A binder for this site must cover exposed hydrophobic side chains while satisfying the charged groups and backbone edges around them. The target was a dinitrogenase iron-molybdenum cofactor biosynthesis domain-containing protein from Anaerotignum, and the binder was a 121-residue nanobody. All structures were computed, and every statement about binding is a prediction from those models rather than a measurement.

Target sequence: MRLALLGGFLVRVAIPTRDGRIESVFSRAEEFTIYDVEIELVKSKVTAPLGGRELGSFLMEEAINVVICGKIRSGTRNIMRVKRVELLYGVTGNADDIMIRYLSGERLGNVDENAFWSNDGEGLE

Starting nanobody: QVQLVESGGGLVQAGGSLRLSCAASGYIFSINAMGWFRQAPGKEREGVAAMKVKTGAILYADSVKGRFTISRDKGKNTVYLQMDSLKPEDTATYYCAATSNKLWHLEWDHWGQGTQVTVSS

In silico complex, binder last:
């Protein structure tokens, strides 16, 4: 029986792309396709250039919550962690097809599951 | 099974602050994210803030970004929502929630009973 309560978040997902396909090496990305996702629905889709911005600035300015990408270096993965952005990496294919798989709950690529404590136990008690 | 218990709700004047707490217990090893939702009378339930338990990734609703802060204690199964610069439109029942889904946007599995937050003008 499906629960009647719909409780998900609006999530902005960025995929580095060239001509609708994922850019296989993250450092070569010049633009991103950005999807607004809620539950099973893409609510909007835009392409935005990195435009000379540092990655961290891009992530914050475009309000990115999730990055799905191909090959990515550990230093760049650390930027995602510091900015509190979820990262799925090692993914290939057409960006729209990747989003269909993502919406369905398919396990994509590698999730960066190493614990880090950027907000670890400060406790606001 | 997972139990979530909220505390910290109440009545506060606009511009004030409040901190909500949510303690998780039971079979929590499958939980991938914890967070807060709210529902005002006559409105749909909406996500407020969430945190991935393993990575620390955080998501805020646009309406609360910069005013609300989600946090957790290291080693504890408790998340907090610090609510600053409160506005009358923040008045709602606030629910702690948890999900075993790997993805934020999917339906969340576990819910607390809710705690009332009322912001007077």
């Amino acid at each position: 029986m499906r629960l009647a309560l719909l409780g998900g978040f609006l999530v902005r997902v960025a995929i580095p792309t060239r001509d609708g396909r994922i850019e296989s090496v993250f450092s070569r990305a010049e633009e991103f396709t950005i999807y607004d996702v809620e539950i099973e629905l893409v609510k909007s889709k835009v392409t935005a250039p990195l435009g000379g911005r540092e990655l961290g600035s891009f992530l914050m300015e475009e309000a990115i919550n999730v990055v799905i990408c191909g090959k990515i270096r550990s230093g760049t993965r650390n930027i995602m962690r510091v900015k509190r952005v979820e990262l799925l990496y090692g993914v290939t294919g057409n960006a729209d097809d990747i989003m269909i798989r993502y919406l369905s709950g398919e396990r994509l690529g590698n999730v960066d599951e190493n614990a880090f404590w950027s907000n670890d136990g400060e406790g606001l008690e | 099974q997972v139990q979530l218990v909220e505390s910290g709700g109440g009545l506060v004047q606009a511009g004030g602050s409040l901190r909500l707490s949510c303690a998780a217990s039971g079979y929590i090893f499958s939980i991938n994210a914890m967070g807060w939702f709210r529902q005002a009378p006559g409105k749909e339930r909406e996500g407020v803030a969430a945190m991935k338990v393993k990575t620390g990734a955080i998501l805020y609703a646009d309406s609360v970004k910069g005013r609300f802060t989600i946090s957790r204690d290291k080693g504890k199964n408790t998340v907090y929502l610090q609510m600053d610069s409160l506005k009358p439109e923040d008045t709602a029942t606030y629910y702690c929630a948890a999900t075993s889904n790997k993805l934020w946007h999917l339906e969340w599995d576990h819910w607390g009973q809710g705690t009332q937050v009322t912001v007077s003008s």

Numbering runs sequentially along each chain, without an antibody scheme. Each variant was made from, and compared with, the best design so far, called the parent sequence.

## Variant 1: L103I

L103I raised predicted affinity and was kept. In CDR3, leucine had rested against the target's Tyr102 and Gly105; isoleucine also reached target Leu103. Elsewhere, binder Gly47 gained a backbone hydrogen bond with target Gly8, and binder Leu106 met target Glu40. The differently branched side chain may have seated the loop better in this parent.

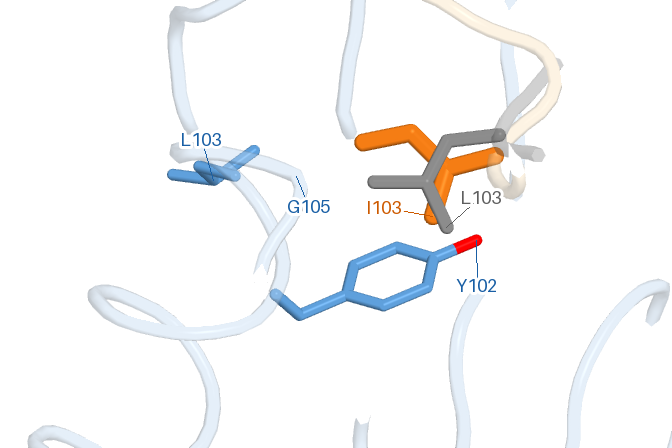
L103I beside target Tyr102, Leu103 and Gly105, with the old side chain gray, the new one orange and target residues blue. Throughout, dashed lines are the polar contacts of just the one model drawn; the text counts only contacts that most of the models share.

## Variant 2: A50K

What A50K did was sharply reduce predicted binding. Ala50 in CDR2 had packed against target Phe9, and with lysine no reliable complex emerged. A long, charged side chain probably could not fit where a methyl group had sufficed.

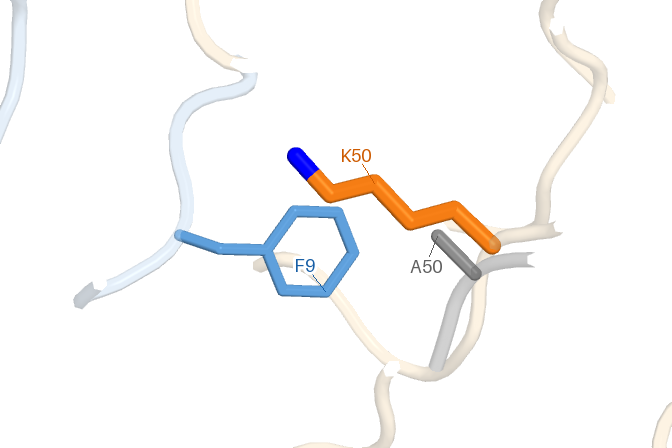
A50K beside target Phe9.

## Variant 3: H105L

Applied to the parent sequence, H105L strongly disfavored binding in the model. The CDR3 histidine had contacted target Val37, Ile39, Tyr102 and Leu103 and hydrogen-bonded to the Ile39 backbone. Leucine, whose side chain cannot hydrogen-bond, gave no dependable pose, suggesting that this version of the loop needed a polar anchor.

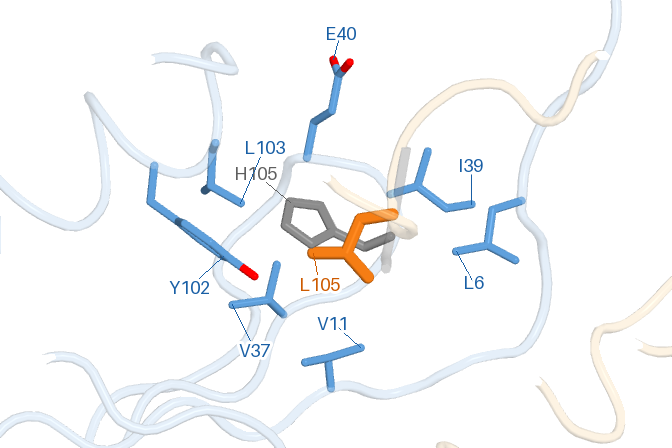
H105L among target Val11, Val37, Ile39, Tyr102 and Leu103.

## Variant 4: K102Y

Predicted affinity improved after K102Y, which was carried forward. The CDR3 lysine had only grazed target Glu86 and Arg107, whereas tyrosine packed against that arginine. Replacing a like charge with an aromatic ring plausibly suited this positive neighbor.

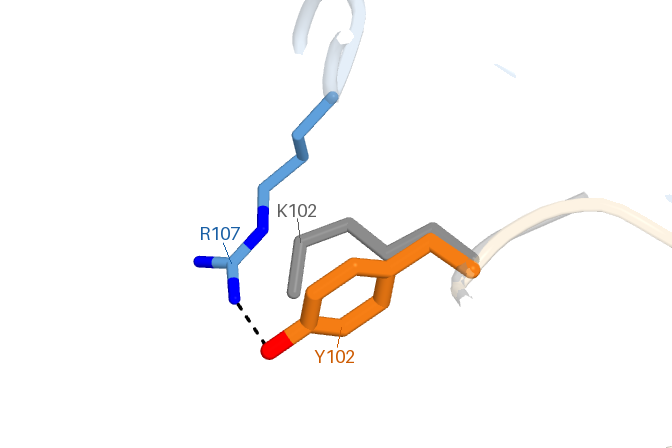
K102Y beside target Arg107.

## Variant 5: A50Y

As a binder, A50Y was predicted to be far inferior to the parent sequence. Alanine's contact with target Phe9 gave way to a complex that could not be placed with confidence. Since lysine and tyrosine both failed here, size was the likely common problem.

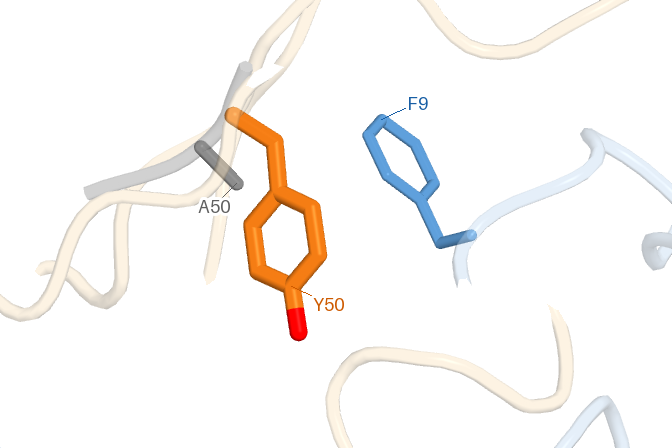
A50Y beside target Phe9.

## Variant 6: E107R

E107R left predicted affinity about the same and was not kept. The CDR3 glutamate had brushed target Ala4, and arginine found no lasting partner, so the charge apparently mattered little in this pose. Binder Lys52 and Lys74 lost packing against target Glu86 and Glu122, respectively.

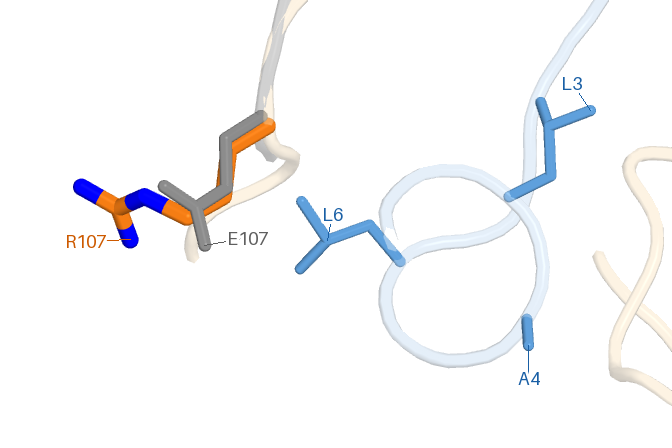
E107R near target Leu3, Ala4 and Leu6.

## Variant 7: L59Q

The effect of L59Q was a steep drop in predicted binding. Leu59 in CDR2 had covered target Phe9, Val11 and Asn65, and glutamine yielded no convincing pose. Its polar amide was probably a poor match for this largely hydrophobic patch.

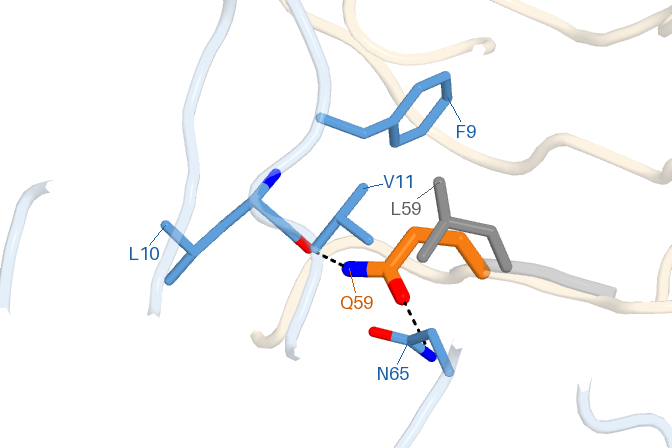
L59Q near target Phe9, Leu10, Val11 and Asn65.

## Variant 8: I28T and T55G

Applied together, I28T and T55G favored binding in the model, and both were retained. Position 28 in CDR1 had no persistent target contact either way. In CDR2, Thr55 had skimmed target Val111, Asp112 and Glu113, while glycine skimmed Glu113 and Asn114.

The pose shifted: binder Tyr102 reached target Val111, and binder His105 traded its contacts with target Ile39 for a hydrogen bond to target Tyr102. Binder Leu106 took over packing on Ile39. Glycine's flexibility may have allowed this, but neither substitution was tested alone.

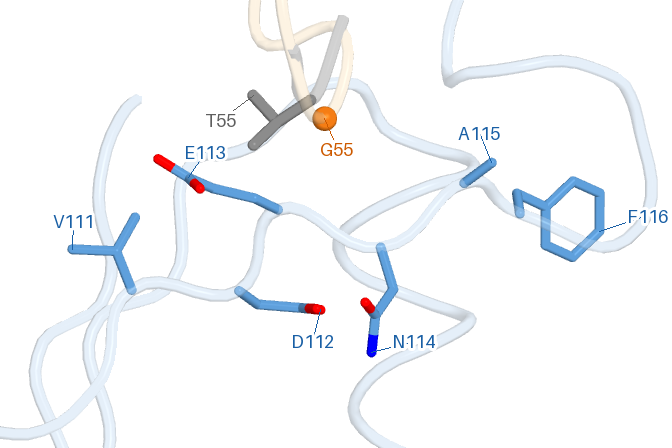
T55G beside the target segment from Val111 to Phe116.

## Variant 9: K54R and I103L

Predicted affinity fell after K54R with I103L. Position 54 in CDR2 still packed on target Glu113, and position 103 on target Tyr102 and Gly105. However, the pose moved. Binder His105 lost target Val11 and its hydrogen bond to target Tyr102, while gaining a backbone bond with target Ile39. This rearrangement may explain the decline, and the parent stood.

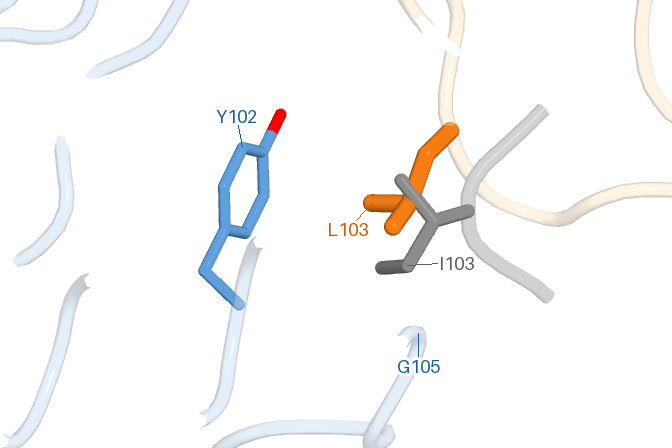
I103L beside target Tyr102 and Gly105.

## Variant 10: K54R

K54R alone was predicted to bind on a par with the parent sequence and was set aside. Both positive side chains lay against target Glu113. The preceding loss therefore seemed to require I103L, alone or in combination.

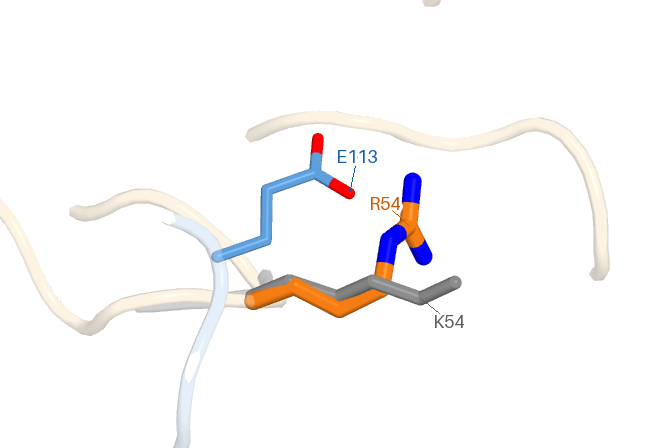
K54R beside target Glu113.

## Variant 11: L59I and I103L

L59I with I103L raised predicted affinity, and both entered the parent sequence. Ile59 kept leucine's contacts with target Phe9, Val11 and Asn65, preserving the hydrophobic cover. Position 103 still touched target Tyr102 and Gly105.

Elsewhere, binder Phe37, Tyr80 and Trp104 gained target Gly8, Leu124 and Val11, respectively, although binder Tyr102 and His105 lost some contacts. The unchanged local contacts did not explain the gain, and the better isomer at 103 seemed to depend on context.

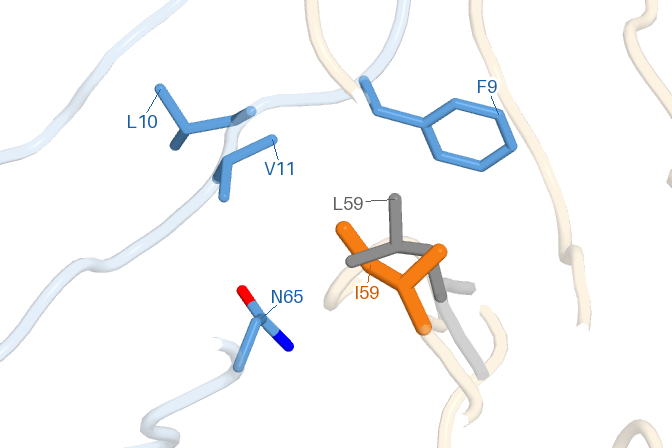
L59I near target Phe9, Leu10, Val11 and Asn65.

## Variant 12: T99S, H105L and E107R

What T99S, H105L and E107R did together was boost predicted binding, and all three CDR3 substitutions were kept. Position 99 had no stable target contact before or after. The pose shifted, and Leu105 packed on target Val11, giving up histidine's contacts with target Val37, Ile39, Tyr102 and Leu103. Arg107, unlike the unengaged glutamate, formed a salt bridge with target Glu40 and a hydrogen bond to the target Leu103 backbone.

Arginine may have supplied the polar anchor that histidine once provided, freeing position 105 to be hydrophobic. In earlier parents, H105L alone had been very damaging and E107R neutral, so credit belonged to the combination in this background.

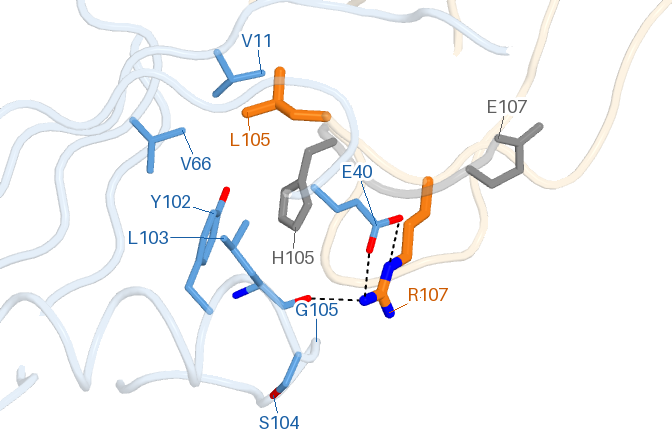
H105L and E107R near target Val11, Glu40, Tyr102 and Leu103.

## Variant 13: K54R and W108Y

Applied to the parent sequence, K54R with W108Y disfavored binding in the model and was dropped. Arg54 only grazed target Glu113, where lysine had packed. In CDR3, Tyr108 likewise retained little of tryptophan's contact with target Phe9. Either loss could have contributed.

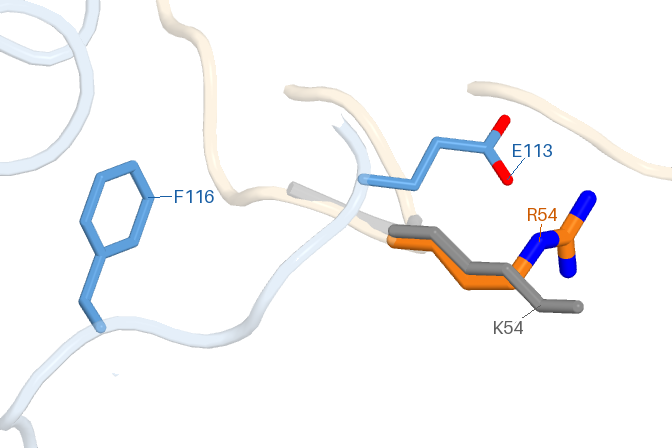
K54R near target Glu113 and Phe116.

## Variant 14: W108Y

Predicted affinity was also reduced after W108Y alone, leaving the parent in place. Tyrosine again made only glancing contact with target Phe9. This substitution thus sufficed for a loss, probably because a single ring covered less of the phenylalanine than tryptophan's fused rings.

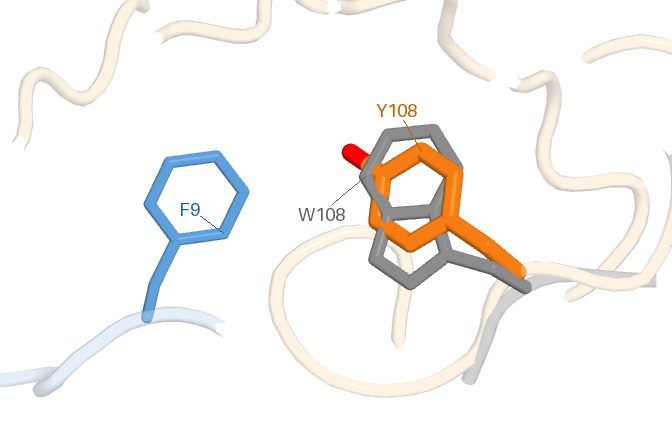
W108Y beside target Phe9.

## Variant 15: K52N

In modelled binding, K52N roughly matched the parent sequence and was not adopted. The CDR2 lysine had packed on target Glu86 and formed a salt bridge with it; asparagine hydrogen-bonded to it instead. Amid small contact changes elsewhere, a neutral donor appeared adequate for this carboxylate.

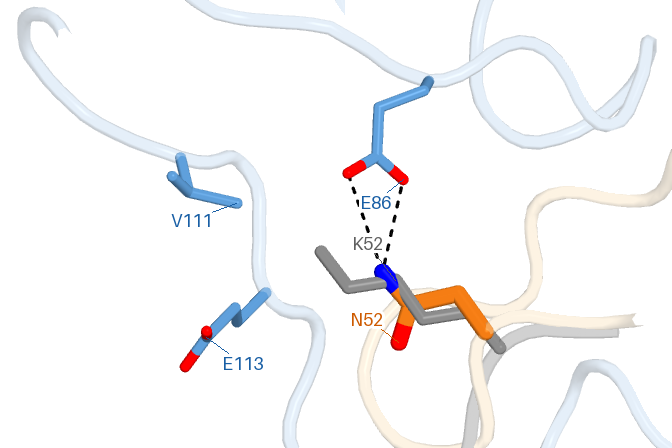
K52N near target Glu86, Val111 and Glu113.

## Variant 16: F29S and K54R

F29S with K54R kept predicted affinity about level, and neither was retained. Position 29 in CDR1 had no steady contact with either side chain. Arg54 loosened lysine's packing on target Glu113, apparently at little cost.

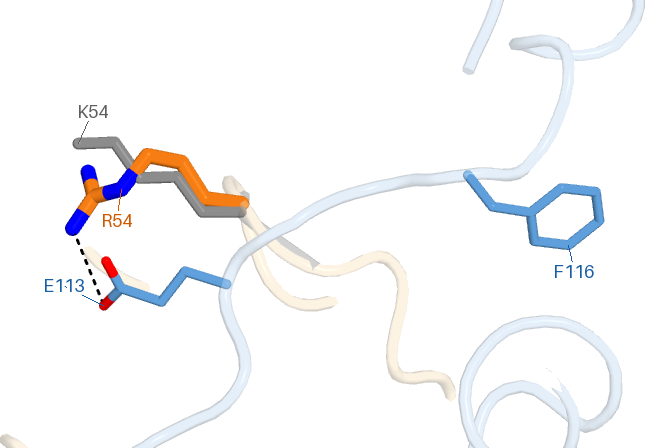
K54R near target Glu113 and Phe116.

## Variant 17: F29S

What F29S did alone was leave predicted binding essentially as it was, so it was not kept. Neither phenylalanine nor serine engaged the target, consistent with a position outside the interface.

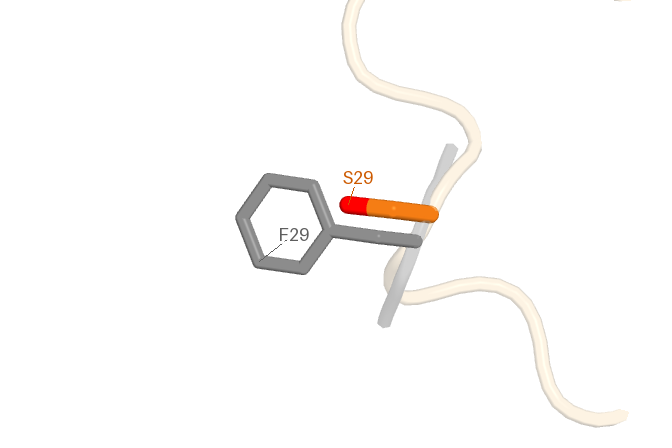
F29S, with no target residue close enough to draw.

## What the predictions favor

The best design was variant 12, which had a confidently modelled interface and was predicted to bind far better than the start. It carried I28T, T55G, L59I, T99S, K102Y, H105L and E107R, with position 103 back at leucine.

Final nanobody: QVQLVESGGGLVQAGGSLRLSCAASGYTFSINAMGWFRQAPGKEREGVAAMKVKGGAIIYADSVKGRFTISRDKGKNTVYLQMDSLKPEDTATYYCAASSNYLWLLRWDHWGQGTQVTVSS

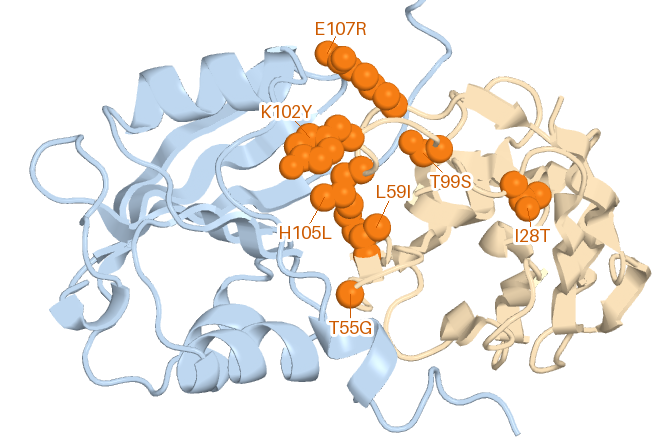
The final complex, with the target pale blue, the binder pale orange and side chains that differ from the start shown as orange spheres.

The predictions favor close hydrophobic packing around target Phe9 and Val11. On the binder, that means a small alanine at 50, leucine or isoleucine at 59 and tryptophan at 108, supported by framework Phe37. Binder position 102 favors tyrosine against target Arg107, while 103 accepts leucine or isoleucine depending on context.

Polar contacts surround this core. Binder Gly47 and Ile58 pair with the backbones of target Gly8 and Arg84, and target Glu86 takes hydrogen bonds from binder Trp104 and a donor at 52, either lysine or asparagine. Binder Leu105 was favored only in a design that also had Arg107 bridging to target Glu40.

The models argue against bulk at binder position 50, a polar amide at 59, a smaller ring at 108, and removing His105 without another polar anchor for CDR3.